A lone tryptophan on a strand, with helical residues making up much of the surface nearby, marked the site on the target, a GIY-YIG domain-containing protein from Bacillota. The binder was a helical minibinder of 88 residues. All structures and binding outcomes were computed, not measured.

Target sequence: MPELLRNPSAEIPYTKGFYVYILRCQDDSLYTGWTTNLRHRFHQHAIGKGARYTRARRPLELYYFESHADKQAAMRREYQIKQLSRSEKLKLKYRSEDV

Starting binder sequence: PSLEELDREAFALLKYIISRQNELKERMRAQGYSEEEVEDIMDSPSASESFEELFEKGVISREEHEELMGVFARLARVVAAFMRKAAQ

In silico complex, binder last:
Amino acid sequence: MPELLRNPSAEIPYTKGFYVYILRCQDDSLYTGWTTNLRHRFHQHAIGKGARYTRARRPLELYYFESHADKQAAMRREYQIKQLSRSEKLKLKYRSEDV
Amino acid sequence: PSLEELDREAFALLKYIISRQNELKERMRAQGYSEEEVEDIMDSPSASESFEELFEKGVISREEHEELMGVFARLARVVAAFMRKAAQ
Repeated sequence: MPELLRNPSAEIPYTKGFYVYILRCQDDSLYTGWTTNLRHRFHQHAIGKGARYTRARRPLELYYFESHADKQAAMRREYQIKQLSRSEKLKLKYRSEDV
Repeated sequence: PSLEELDREAFALLKYIISRQNELKERMRAQGYSEEEVEDIMDSPSASESFEELFEKGVISREEHEELMGVFARLARVVAAFMRKAAQ
């Protein structure tokens, strides 16, 4: 189970790219974002230098991520994921595992 | 509007947002913000959160903030419409 483990921080890509991700925070909320450097961005969130939302709600884990071909595709996907319910966001992690 | 028209509009709005993000990053650098501060604010998961913080810091005017928030509102409507139509 490569990049879809429940603790994906051990499998986070080192390469720059265009990533959309979901963090699970200490208040059990889900935070959706995008970045070109997923490992760096997750580290920033973990040390309290992330977005305003996550500075108030310390992230506990990188719940989910996916890669995209360019920035525009990643940002479009980010907005699509933000339209999803919490239940639908949680299901993203398990779709490839069930195939 | 067709799925193709909605997709084109979403991409156009995203291109505009990205262009404004790049311009605002340069403006922040010119005002003396560090690269870490620029990334922290502009890598926000919601671009609206980024622009709200920039407004609070005085980097953008009220008029700029309102215009940018309008663009985000339109993008949200276009994406939602695309998802609804694609589900038919």

Each variant was made from the best design so far, called the baseline, and compared with it. All swaps were in the binder.

The first variant swapped E to Q at position 53, in helix 3. The starting binder had no reliable pose on the target, so E53 had no assignable partners. The prediction was for looser binding than the baseline. Glutamine removed the charge at a similar size, but the pose remained uncertain and offered no explanation.

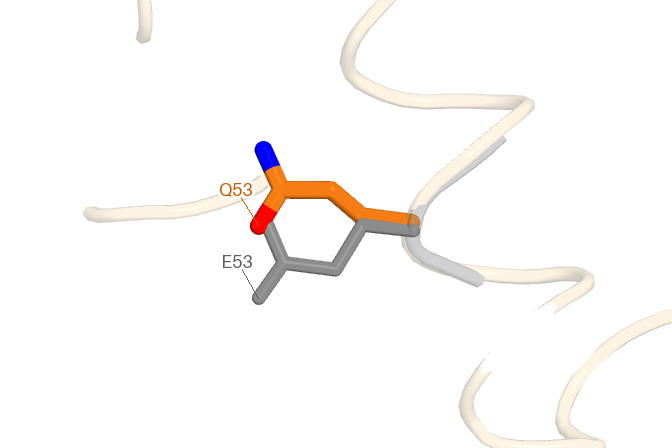
E to Q at position 53, old binder overlaid on the new pose, with the old side chain gray, the new one orange and no target residue (otherwise blue) close enough to draw. These views use one predicted model apiece and draw its polar contacts as dashes; the text follows the consensus of the predictions, so the two can differ.

The same glutamate was next given the opposite charge, E to R at position 53. Against the baseline, the computed result was worse, again without a dependable pose. Neither neutralizing nor reversing the charge had helped, and E53 stayed.

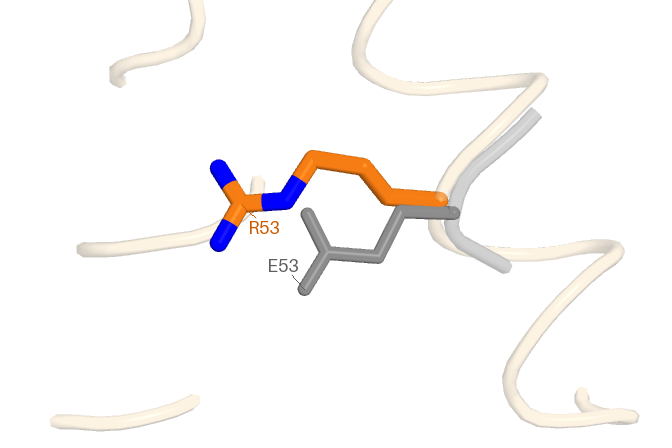
E to R at position 53, old binder overlaid on the new pose, with no target residue near enough to show.

In helix 1, L to Y at position 14 replaced a leucine whose contacts were undefined. This variant was predicted to lose affinity. Tyrosine is bulkier and more polar, but with the binder's placement unsettled, neither property could be blamed.

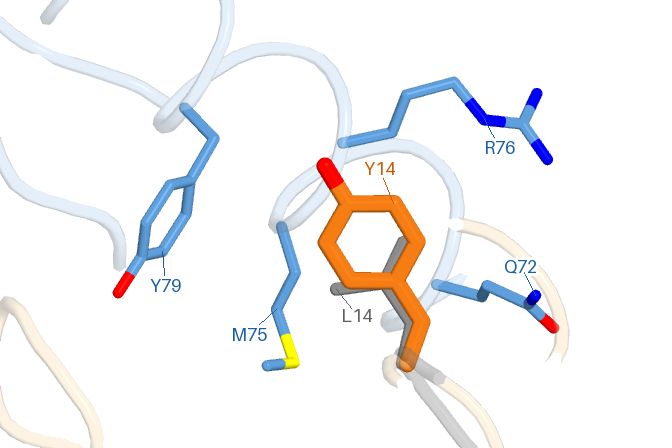
L to Y at position 14, with target Q72, M75, R76 and Y79.

One variant paired E to A at position 49, in helix 3, with L to F at position 75, in helix 4. Neither original residue could be placed against the target. Modelling suggested a looser binder than the baseline. No trustworthy contacts emerged, and the effects of the two swaps could not be separated.

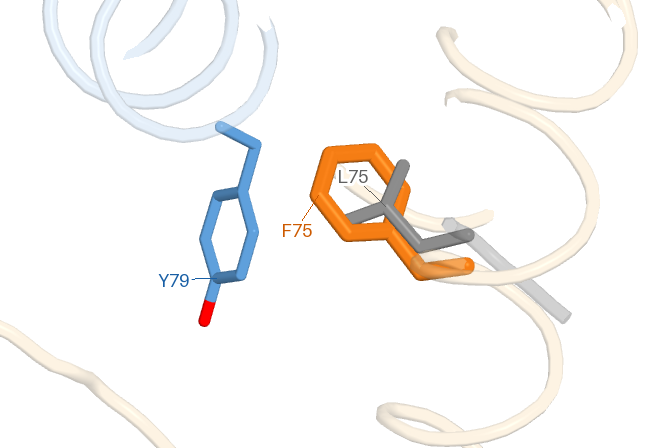
L to F at position 75, with target Y79.

Two leucines came in together, D to L at position 7 in helix 1 and A to L at position 76 in helix 4, both at sites without established partners. The pair was computed to be worse than the baseline. The added hydrophobic surface did not settle the pose.

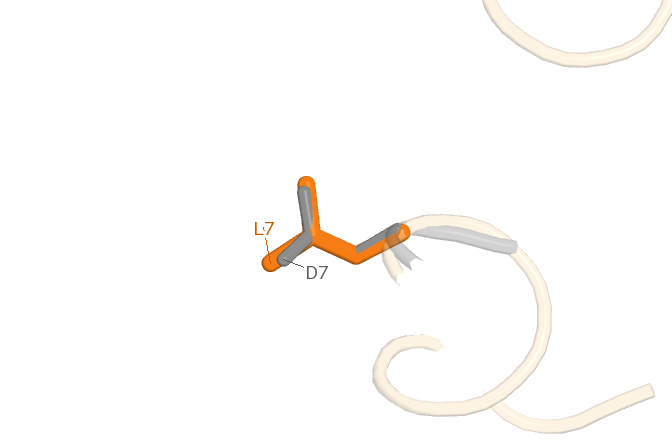
D to L at position 7, old binder overlaid on the new pose, with no target residue within drawing range.

Another variant reversed two charges of unknown role: D to R at position 43, in the loop between helices 2 and 3, and E to R at position 52, in helix 3. It was expected to lose affinity. Its placement was too uncertain to show why.

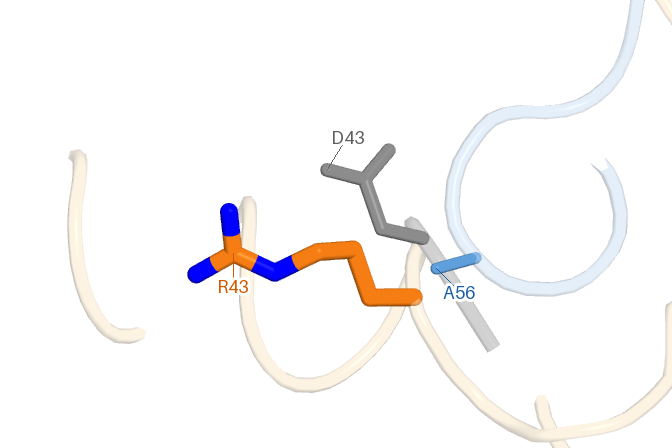
D to R at position 43, old binder overlaid on the new pose, with target A56.

The swap of K to L at position 15 removed a positive charge from helix 1, where the lysine had no defined contacts. Predicted binding was on par with the baseline. The pose was still unresolved, and the starting design was retained.

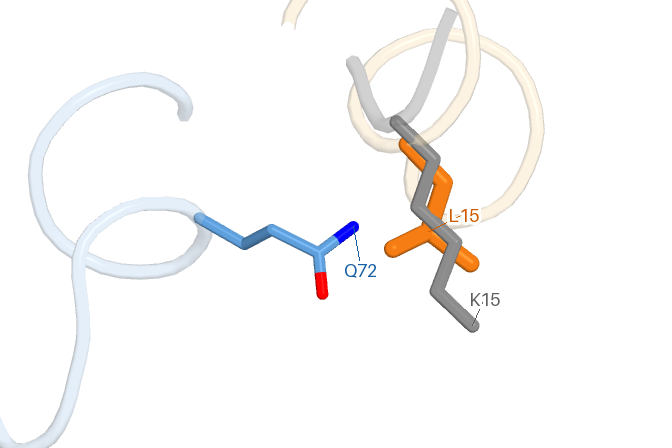
K to L at position 15, with target Q72.

In the loop, P to G at position 45 replaced a proline that likewise had no assignable partner. The computed result was far better than the baseline. G45 hydrogen-bonded through its backbone to the target's tryptophan, W34, including a direct pairing of the two main chains. Proline lacks an amide hydrogen and restricts backbone angles, so its removal probably let the loop fit against the target strand. This variant became the baseline.

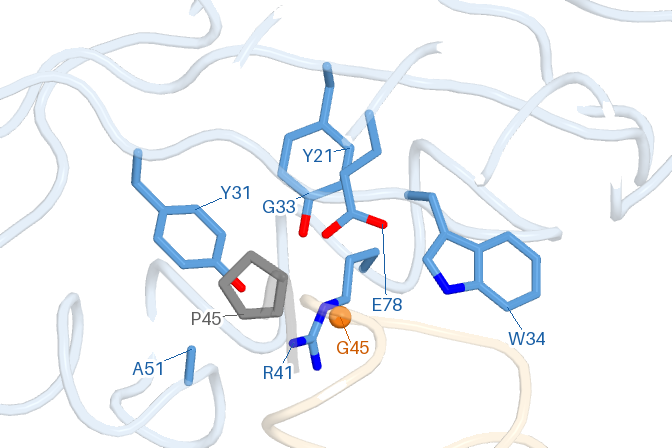
P to G at position 45, with target Y21, Y31, G33, W34, R41, A51 and E78.

The swap of A to I at position 10 enlarged a helix 1 residue that made no consistent contact with the target. The variant was predicted to gain affinity. I10 rested against target R76, whose long side chain offers a nonpolar stretch below its charged tip. Isoleucine probably reached surface that alanine could not, and it was carried forward.

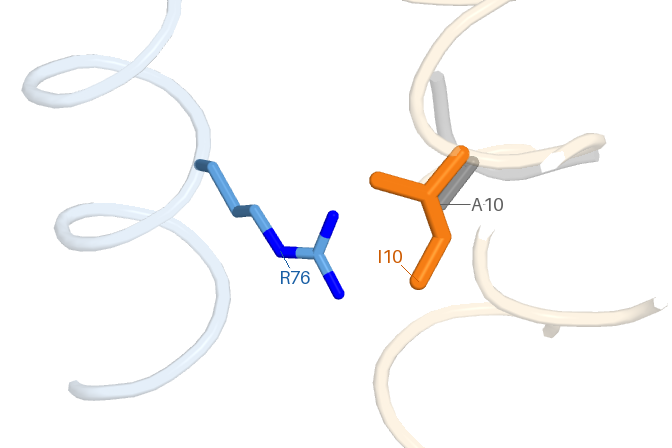
A to I at position 10, with target R76.

Next, D to I at position 43 was combined with L to M at position 75. Binder D43 had lain against target T36, paired backbones with it and formed a salt bridge with target K71, while binder L75 had leaned on target Y79. The modelled binder was likely looser than the baseline.

Binder M75 still met Y79, but I43 exchanged the aspartate's interactions for packing on target W34. Elsewhere, the binder gained contacts with target M75 and R52 and lost others with Q72, T35 and Y31. Losing the loop's polar anchor was a plausible cause, although neither swap was tested alone. Both were set aside.

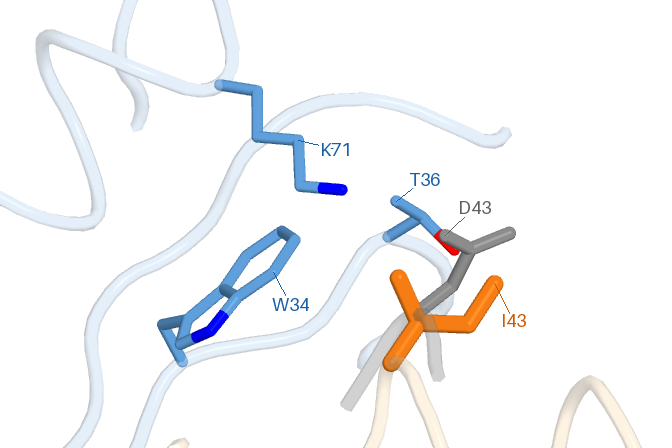
D to I at position 43, with target W34, T36 and K71.

The swap of L to D at position 14 changed a leucine that now nestled among target Q72, M75 and R76. Against the baseline, the prediction was far worse. D14 kept only Q72, and although binder Q21 picked up target M75, contacts with target Y31 and Y79 were lost elsewhere. A short, charged side chain probably both removed packing and resisted burial against the methionine.

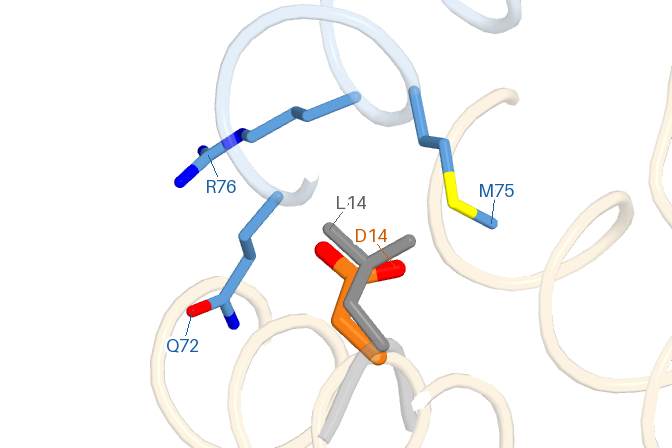
L to D at position 14, with target Q72, M75 and R76.

Another variant joined F to A at position 11, in helix 1, with D to E at position 40, in helix 2. F11 had met target Q72 through packing and a backbone hydrogen bond, and D40 had hydrogen-bonded to target H40 and Q44. The variant was expected to keep about the baseline's affinity.

A11 only grazed Q72, whereas E40 kept the bond to H40 and lay against both H40 and Q44. Binder Q21 also reached target M75. Gains may have offset losses, or both swaps may have mattered little. The baseline stood.

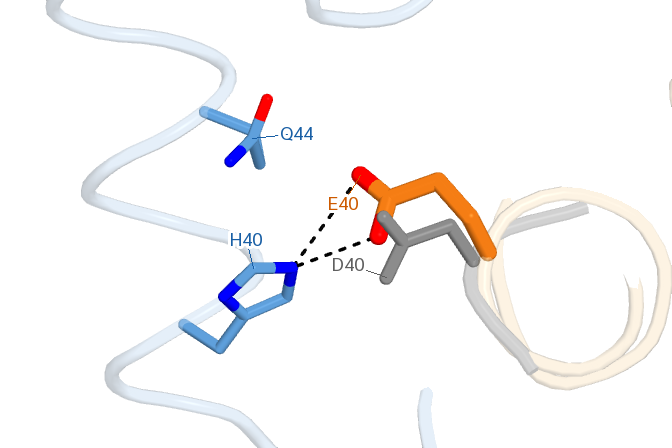
D to E at position 40, with target H40 and Q44.

With L to A at position 14, the leucine touching target Q72, M75 and R76 gave way to a small, neutral residue. Predicted binding was looser than the baseline. A14 reached only Q72, and new packing by binder I17 and L75 on target M75 apparently did not compensate. The milder setback relative to aspartate suggested that lost bulk carried one cost and charge another. L14 stayed.

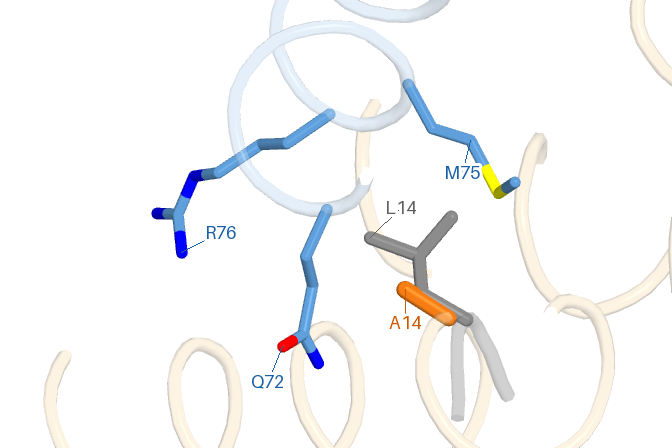
L to A at position 14, with target Q72, M75 and R76.

The swap of M to I at position 42, in helix 2, came with F to A at position 72, in helix 4. M42 had only brushed target W34, and F72 had made similarly faint contact with target Y79. The pair was computed to be better than the baseline, and both swaps were kept.

I42 lightly touched target W34 and K71, and A72 remained at the fringe of Y79. Binder D43 gained packing on W34, while S44 lost packing on target T35 and S46 lost a backbone hydrogen bond to target Y31. These mixed changes did not clearly explain the gain, and neither swap could take sole credit.

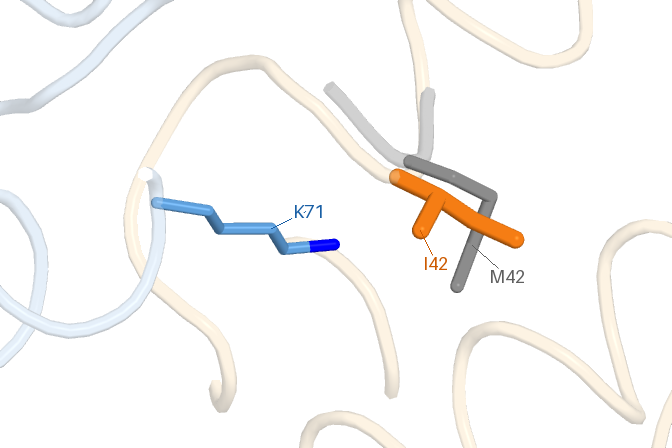
M to I at position 42, with target K71.

Near the end of helix 4, M to G at position 83 removed a side chain that had lain across target Q80 and Q83. The variant was predicted to keep roughly the same affinity. G83 made no lasting contact, suggesting that the methionine's packing had contributed little. The baseline was unchanged.

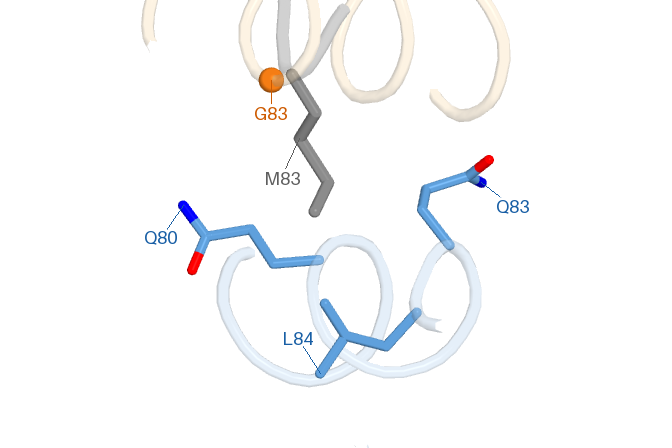
M to G at position 83, with target Q80, Q83 and L84.

The swap of G to N at position 45 added a side chain to the residue that paired backbones with target W34. Modelled binding was on par with the baseline. N45 lost the main-chain pairing but kept a backbone hydrogen bond to W34, and both it and binder S44 gained hydrogen bonds to target R41. Since asparagine served about as well, the earlier gain probably owed more to removing proline than to glycine itself. G45 was retained.

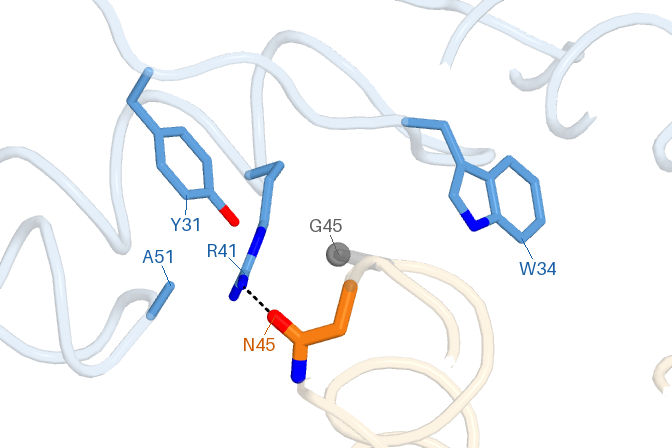
G to N at position 45, with target Y31, W34, R41 and A51.

The best design therefore carried A to I at position 10, M to I at position 42, P to G at position 45 and F to A at position 72. It ranked far above the start, with a confidently predicted interface.

Final binder sequence: PSLEELDREIFALLKYIISRQNELKERMRAQGYSEEEVEDIIDSGSASESFEELFEKGVISREEHEELMGVAARLARVVAAFMRKAAQ

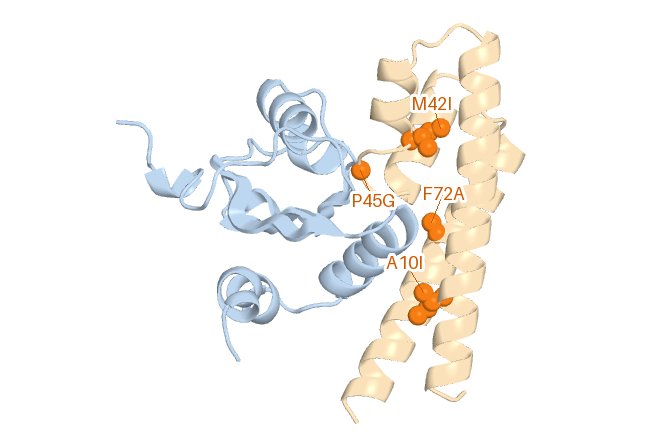
The whole final complex, with the target pale blue, the binder pale orange and side chains that differ from the start as orange spheres.

Above all, the predictions favored a binder loop able to hydrogen-bond along target W34, T35 and T36. Glycine or asparagine suited position 45, and aspartate at 43 paired with target T36 and K71. They also favored aliphatic side chains on helix 1, with leucine at 14 against target Q72, M75 and R76, and isoleucine at 10 against R76. Isoleucine at 42 and alanine at 72 were favored as a pair. In the final model, binder L75, A76 and V79 covered target Y79, although their individual worth was not isolated, and position 83 tolerated losing its side chain.

The choices to avoid, by these predictions, were proline at 45 and a small or acidic residue at 14. Replacing the aspartate at 43 was also disfavored, though less certainly, since it was only ever changed alongside another swap.